# A nanobody against head decoration protein, mutant by mutant

We start with a nanobody that rests its CDR2 and CDR3 loops against helices, a strand and adjoining loops of our target, head decoration protein.

Target: MLKRTVMHKEKLNVQVKILKSDFANYIYKDKNTNKEYLLAGTLVKAKNGEDLRETGAFVTPIGTGTQAEAVLLHDVEFKYYNDNEQATVSLEGVAYLDKLIAVGKEHPTPITVTKAELPAGITYIYKDRK

Starting nanobody: EVQLQASGGGLVQAGGSLRLSCAASGRTFSDLEMAWFRQAPGKEREFVTAIAWSPNITSYTDSVKGRFTISRDNAKNTVYLEMNSLKPEDTAVYYCATTSSDRIIPFDRPSEYDYWGQGTQVTVSS

Structure prediction before any mutation:
């Protein structure tokens, strides 16, 4: 993948909190550095039904068939000494569809995203061909 | 459950234009991803272009980009391929394909498509 971003256009981004234990099946481990990441493009929703437009909310991965609320904008490194990690998610914008597909395949257990799981506030292009 | 009818092929001189149509029938086809593949004699079937449920989500193989345009008419359940500036290397049988899957698929993999049309011959003479 030549481009590392999953968003073509960002319209509404918010800060959220990520607890590593909530994402146990989504952890990408870099085999060269042993660092652990949650990959950009991961689909998320508010943990406790909180409004993500307010700051400070925790997010979780979505369940099968559940519509996501946001897309993780950047890779998040899980650091050994932190209780949680801070991250930016996009609630509205234009995403690269092919990059969302590719991120799903890179999870430890590959994830196939359905159309119903896509966030309502995001539209899609297949890829930017400049 | 979905039947596809490809049409519009023919013989054309290099530099010419053709418009292919792929009409879909059946109960489960609206909002489906639609793709065109082509196969020249003795070669593997190759991806040409695709259009998703949203008409703004398109993909083209590099060799046709800027010359071919895919579009859809949901009222007619038909996908069109406008082919301009045709070259002899575009000579092939063109197949349209779709899937009933609710998954988001890689557009360029033939194995992701469940239903295939019979194909229409395009021949570009030099």
């Amino acid at each position: 993948m030549l481009k590392r971003t999953v968003m073509h256009k960002e319209k509404l981004n918010v800060q959220v909190k990520i607890l590593k234990s909530d994402f146990a099946n989504y952890i990408y481990k870099d085999k060269n550095t042993n660092k652990e990441y949650l990959l950009a493009g991961t689909l998320v929703k508010a943990k406790n039904g909180e409004d993500l437009r307010e700051t400070g909310a925790f997010v979780t991965p979505i369940g099968t068939g559940t519509q996501a609320e946001a897309v993780l904008l950047h890779d998040v490194e899980f650091k050994y000494y932190n209780d949680n990690e801070q991250a930016t998610v996009s609630l509205e914008g234009v995403a690269y569809l092919d990059k969302l597909i590719a991120v799903g395949k890179e999870h430890p257990t590959p994830i196939t995203v359905t159309k119903a799981e896509l966030p309502a506030g995001i539209t899609y292009i297949y890829k930017d061909r400049k | 459950e979905v039947q596809l009818q490809a049409s519009g092929g023919g013989l054309v001189q290099a530099g010419g234009s053709l418009r292919l149509s792929c009409a879909a029938s059946g109960r489960t086809f609206s909002d489906l991803e639609m793709a065109w593949f082509r196969q020249a004699p003795g070669k593997e079937r190759e991806f040409v272009t695709a259009i998703a449920w949203s008409p703004n989500i398109t993909s083209y193989t590099d060799s046709v980009k800027g010359r071919f345009t895919i579009s859809r008419d949901n009222a007619k359940n038909t996908v069109y391929l406008e082919m301009n500036s045709l070259k002899p290397e575009d000579t092939a049988v063109y197949y349209c394909a779709t899937t009933s899957s609710d998954r988001i698929i890689p557009f360029d993999r033939p194995s992701e498509y469940d239903y295939w049309g019979q194909g229409t011959q395009v021949t570009v003479s030099s």

Numbering runs sequentially along each chain, with no antibody scheme. CDR2 spans the target's Leu97 and Tyr126, while CDR3 follows target residues Thr112 to Lys115 and also reaches Ile101. Every structure and outcome here comes from computing and comparing predictions, and none is measured. We judge each mutant against the parent, the best design so far.

## 1. Ile104→Arg

We begin in CDR3, where Ile104 nestles among the target's Leu97, Ile101, Val113, Thr114, Lys115 and Leu118. With arginine, predicted engagement is reduced relative to the parent. No reliable pose emerges, probably because a long, charged side chain suits this largely nonpolar patch poorly. We keep isoleucine.

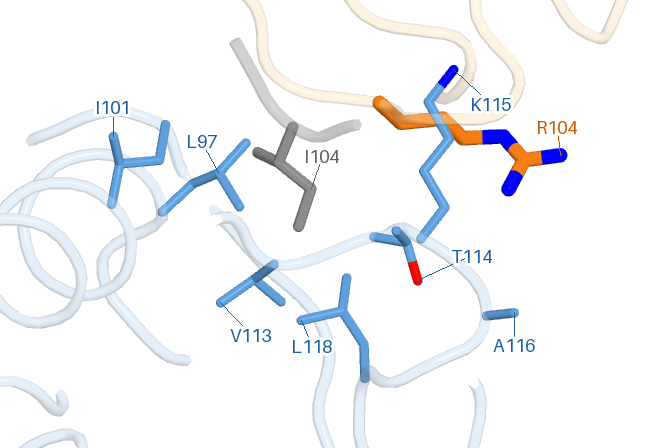
Ile104→Arg laid onto the parent's pose, with the old side chain gray, the new one orange, and target residues including Leu97, Ile101 and Val113 blue. These views use one predicted model apiece and draw its polar contacts as dashes; the text counts only contacts that most of the models share.

## 2. Ile104→Asp

Now the same isoleucine, which touches the target's Lys115 as well as those nonpolar residues, gives way to a negative charge. Predicted binding goes down, and the placement is uncertain. Stripping water from a carboxylate likely costs more than the nearby lysine could repay.

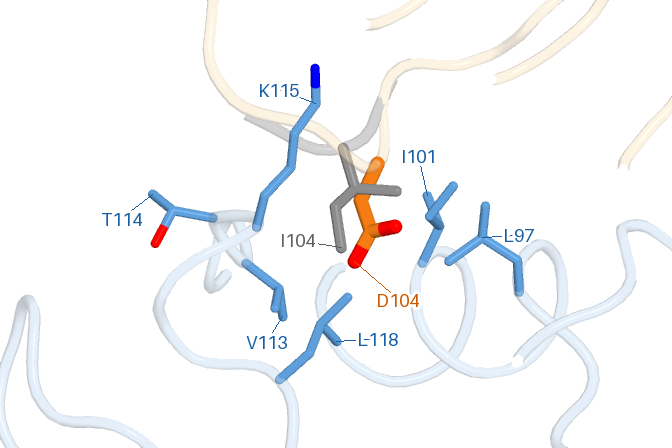
Ile104→Asp laid onto the parent's pose, near target residues Leu97, Val113 and Lys115.

## 3. Ile57→Thr

Over in CDR2, Ile57 leans on the target's Tyr124 and Tyr126. With threonine, expected affinity drops, and the nanobody finds no convincing position. Threonine keeps the branched shape but is smaller and more polar, so it may cover those rings less well.

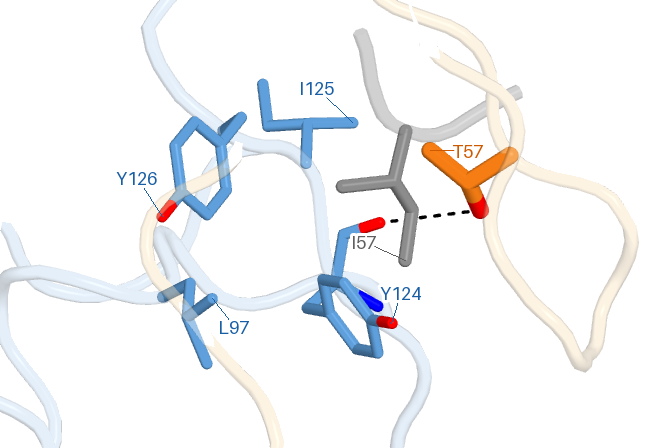
Ile57→Thr beside target residues Leu97, Tyr124, Ile125 and Tyr126.

## 4. Trp53→Glu

In the same loop, Trp53 lies across the target's Leu97, Lys115 and Leu118. Glutamate reduces modelled engagement and leaves us no dependable contacts to inspect. An acid might pair with the lysine, but presumably cannot replace a broad ring against the leucines.

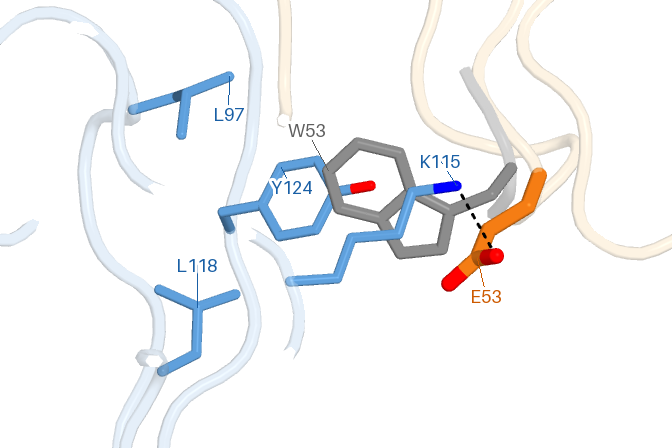
Trp53→Glu with target residues Leu97, Lys115, Leu118 and Tyr124.

## 5. Ile104→Trp

Back to Ile104, seated between the target's Leu97, Ile101 and Val113: what about a larger hydrophobic residue? Computed binding goes down. The pose is too uncertain to show why, but a rigid indole may simply be too bulky for this spot.

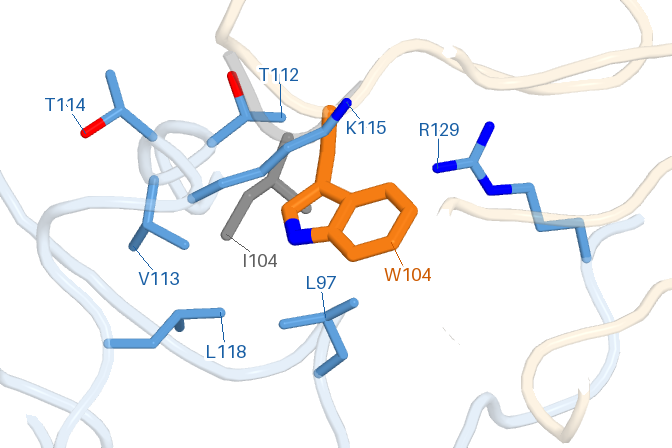
Ile104→Trp with target residues including Leu97, Val113 and Leu118.

## 6. Ile104→Asn

Besides its nonpolar packing, Ile104 makes a backbone hydrogen bond with the target's Val113. With asparagine, neutral and similar in size, predicted affinity falls, and no arrangement is trustworthy. I read this as a need for hydrocarbon here, since even an uncharged polar group fares poorly.

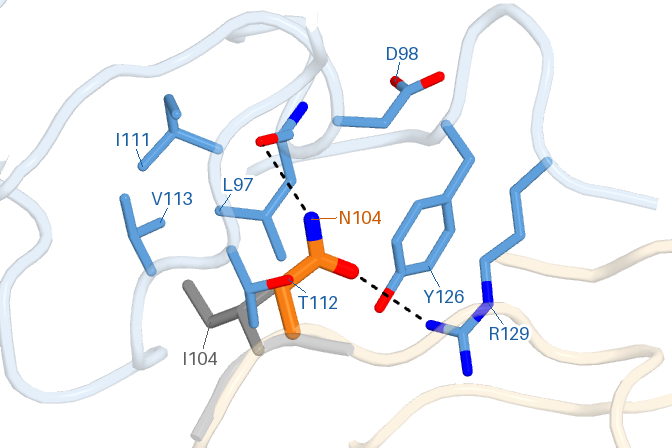
Ile104→Asn with target residues including Leu97, Asp98, Thr112 and Val113.

## 7. Trp53→Tyr

Here we exchange one aromatic for another where Trp53 meets the target's Leu97, Lys115 and Leu118. Predicted engagement is reduced, with no well-defined docking. Together with glutamate, this suggests that the size and shape of the indole matter. The starting design remains our parent.

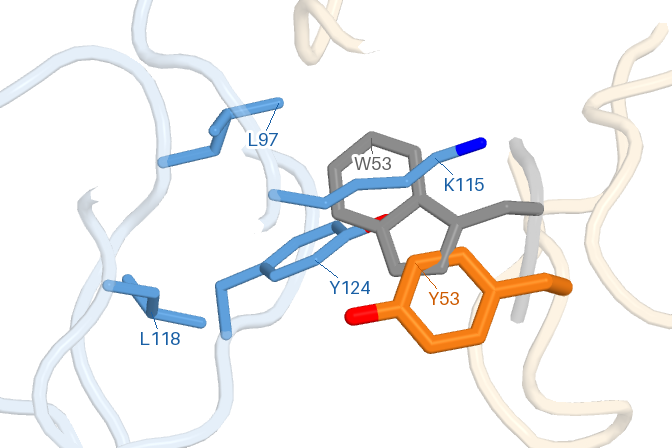
Trp53→Tyr with target residues Leu97, Lys115, Leu118 and Tyr124.

## 8. Ile57→Leu

Ile57, against the target's Tyr124 and Tyr126, now becomes its isomer. Modelled binding goes up, and we carry leucine forward.

Leu57 keeps both tyrosines and adds the target's Leu97 and Ile125, so branching farther from the backbone seems to fill this surface better. Elsewhere, binder Asp31 forms a salt bridge with target Lys115, and binder Glu33 hydrogen bonds to target Tyr126, while binder Asp102 loses its backbone bond to Lys115.

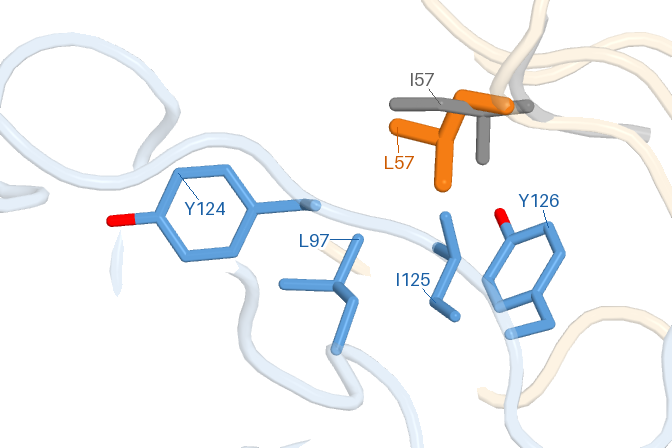
Ile57→Leu beside target residues Leu97, Tyr124, Ile125 and Tyr126.

## 9. Ser59→Asp

Farther along CDR2, Ser59 touches the target's Tyr126. With aspartate, expected affinity rises, and this mutant becomes the parent.

Asp59 keeps that contact and forms a salt bridge with the target's Lys127, the likely source of the gain. The pose also shifts: binder Ile104 picks up contact with target Lys115, and target Tyr126 trades its hydrogen bond with binder Glu33 for one with the backbone of binder Phe107.

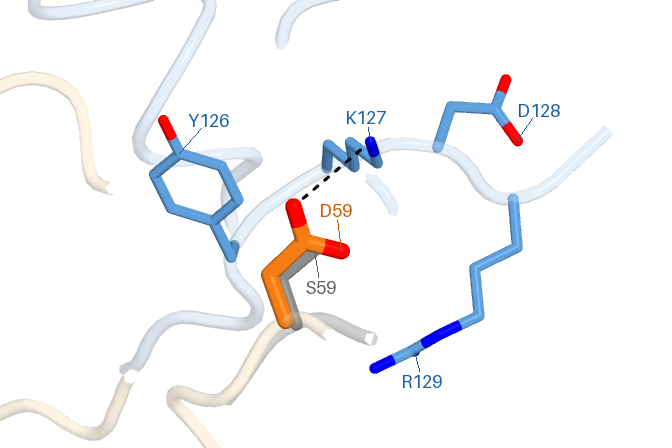
Ser59→Asp with target residues Tyr126, Lys127, Asp128 and Arg129.

## 10. Asp59→Gly

Now we remove the side chain that contacts the target's Tyr126 and Lys127. Computed engagement is sharply reduced, and the complex has no reliable geometry. Losing the charge pair is a plausible cause, perhaps compounded by glycine's flexibility. Aspartate stays.

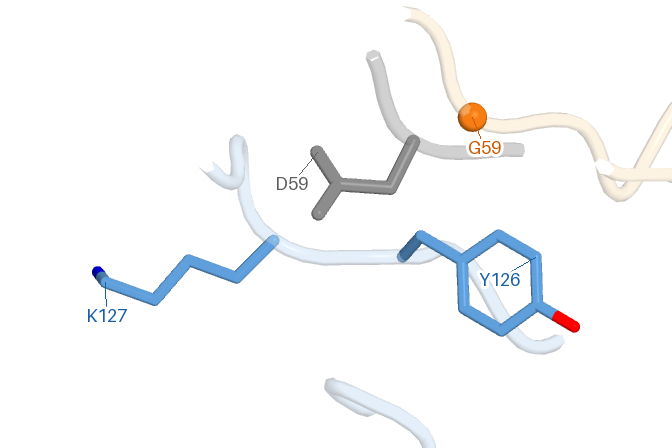
Asp59→Gly with target residues Tyr126 and Lys127.

## 11. Leu57→Val

Leu57 covers the target's Leu97, Tyr124, Ile125 and Tyr126. Shorten it to valine, and predicted binding goes down.

Val57 reaches only the tyrosines, as isoleucine did. The target's Lys115 gains a salt bridge with binder Glu33 and hydrogen bonds with the backbone of binder Ser101 and Arg103, but these apparently do not make up for leucine's reach. We keep leucine.

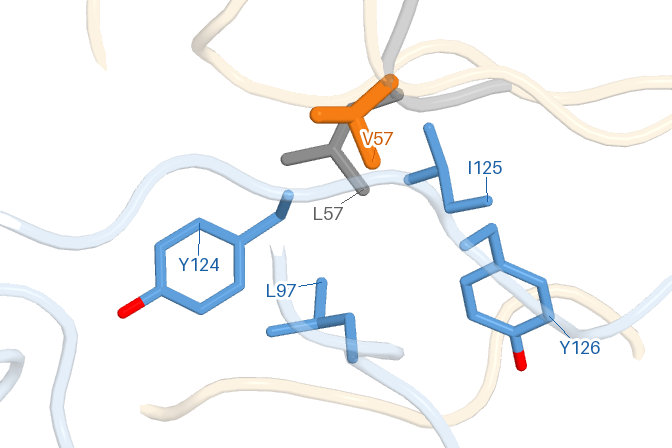
Leu57→Val beside target residues Leu97, Tyr124, Ile125 and Tyr126.

## 12. Asp59→Asn

Asp59, resting on the target's Tyr126 and paired with its Lys127, becomes the corresponding amide. Modelled affinity falls steeply, so the parent stands.

Asn59 still touches Tyr126 but lets go of Lys127. The Ile104 contact and Phe107 hydrogen bond that arrived with aspartate disappear too, although other contacts form, including binder Phe107 with target Arg129. Since the shape hardly changes, the negative charge is probably what counts.

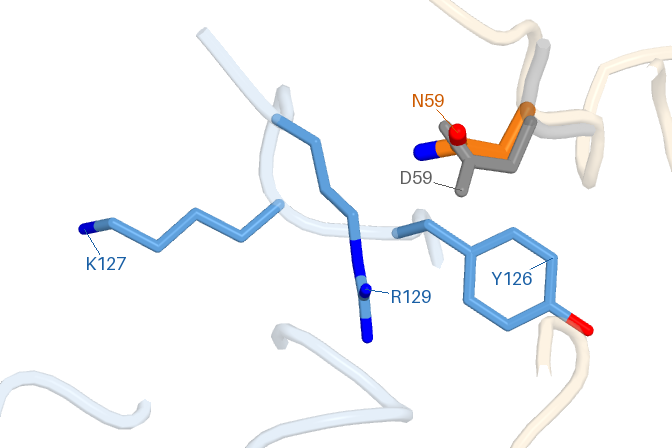
Asp59→Asn with target residues Tyr126, Lys127 and Arg129.

## 13. Asp102→Phe

In CDR3, Asp102 sits against the target's Thr114. With phenylalanine, predicted engagement is comparable to the parent's, and we retain aspartate. The ring only grazes the target's Val113, Thr114 and Lys115, which suggests there is little here for a large hydrophobic group to grip.

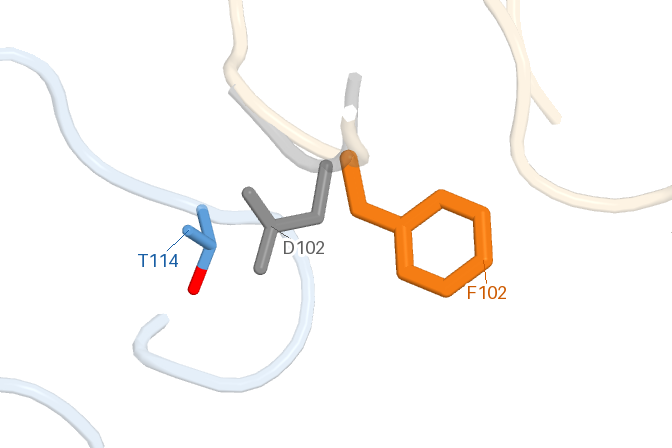
Asp102→Phe next to target residue Thr114.

## 14. Ile104→Val

Ile104 still occupies the patch formed by the target's Leu97, Ile101, Val113, Thr114, Lys115 and Leu118. Trim it by one carbon, and computed binding goes up, giving us a new parent.

Val104 keeps the backbone bond to Val113 and all that packing except Thr114. Binder Phe107 now reaches target Leu97, while target Lys115 gains a salt bridge with binder Glu33 and a hydrogen bond with the backbone of binder Ser101. A smaller side chain that remains nonpolar may let the surrounding loops settle more closely.

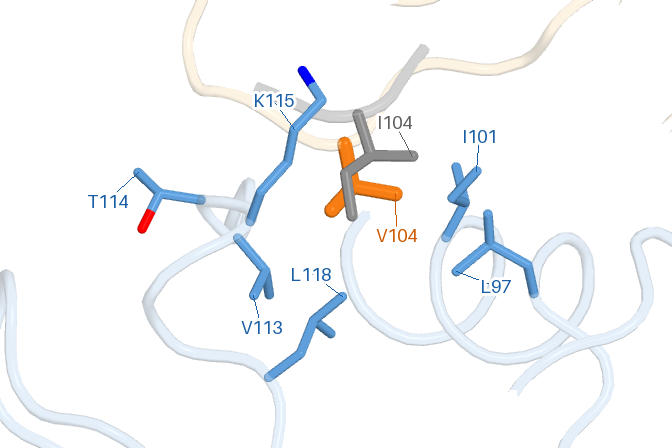
Ile104→Val among target residues including Leu97, Ile101, Val113 and Leu118.

## 15. Glu33→Ile/Arg103→Lys

Glu33, in CDR1, has that salt bridge with the target's Lys115. Arg103, in CDR3, touches target Thr112 and hydrogen bonds through its backbone to the same lysine. Under both mutations together, predicted affinity goes up, and we keep both.

Ile33 makes no lasting target contact, and Lys103 merely brushes the target's Thr112, Val113 and Thr114. Target Lys115 now pairs with binder Asp31, and its backbone gains a hydrogen bond with binder Asp102. Meanwhile, binder Ser101 loses its bond, and Val104 loses contact with target Lys115 and Leu118. These exchanges do not clearly explain the gain, and we cannot credit either mutation alone.

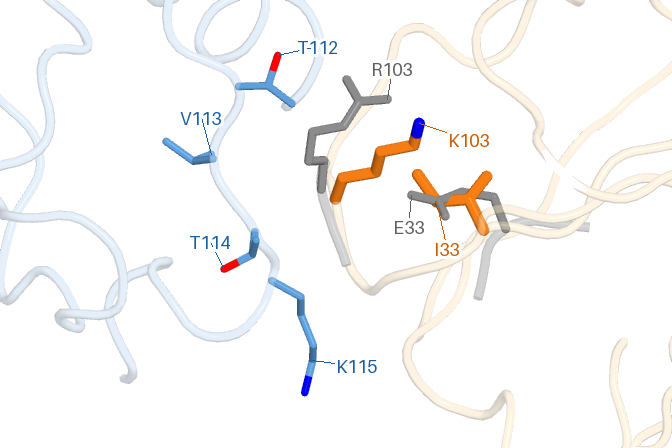
Glu33→Ile/Arg103→Lys with target residues Thr112, Val113, Thr114 and Lys115.

## What this target wants

Our best design carries Glu33→Ile/Ile57→Leu/Ser59→Asp/Arg103→Lys/Ile104→Val. It is predicted to bind far better than the starting nanobody, with a confidently modelled interface.

Final nanobody: EVQLQASGGGLVQAGGSLRLSCAASGRTFSDLIMAWFRQAPGKEREFVTAIAWSPNLTDYTDSVKGRFTISRDNAKNTVYLEMNSLKPEDTAVYYCATTSSDKVIPFDRPSEYDYWGQGTQVTVSS

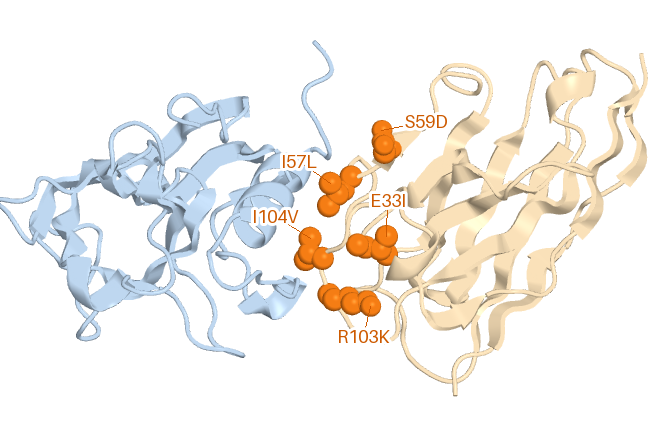
The whole final complex, with the target pale blue, the binder pale orange, and side chains that differ from the start as orange spheres.

So what should you take away? The predictions favor a closely fitted nonpolar core around the target's Leu97. On the binder, that means tryptophan at 53, leucine at 57 reaching across to the target's tyrosines, and a compact aliphatic residue at 104, preferably valine, whose backbone bonds to target Val113. Binder Pro106 and Phe107 also contact this surface, though neither is varied here.

Around that core, the predictions favor acids facing the target's lysines: above all Asp59 opposite Lys127, and, judging from contacts alone, Asp31 opposite Lys115. Binder position 102 seems more tolerant, and Ile33 and Lys103 are supported only as a pair. The predictions argue against charge, polarity or great bulk at 104, glutamate or tyrosine at 53, shorter side chains at 57 and, most strongly, giving up the negative charge at 59.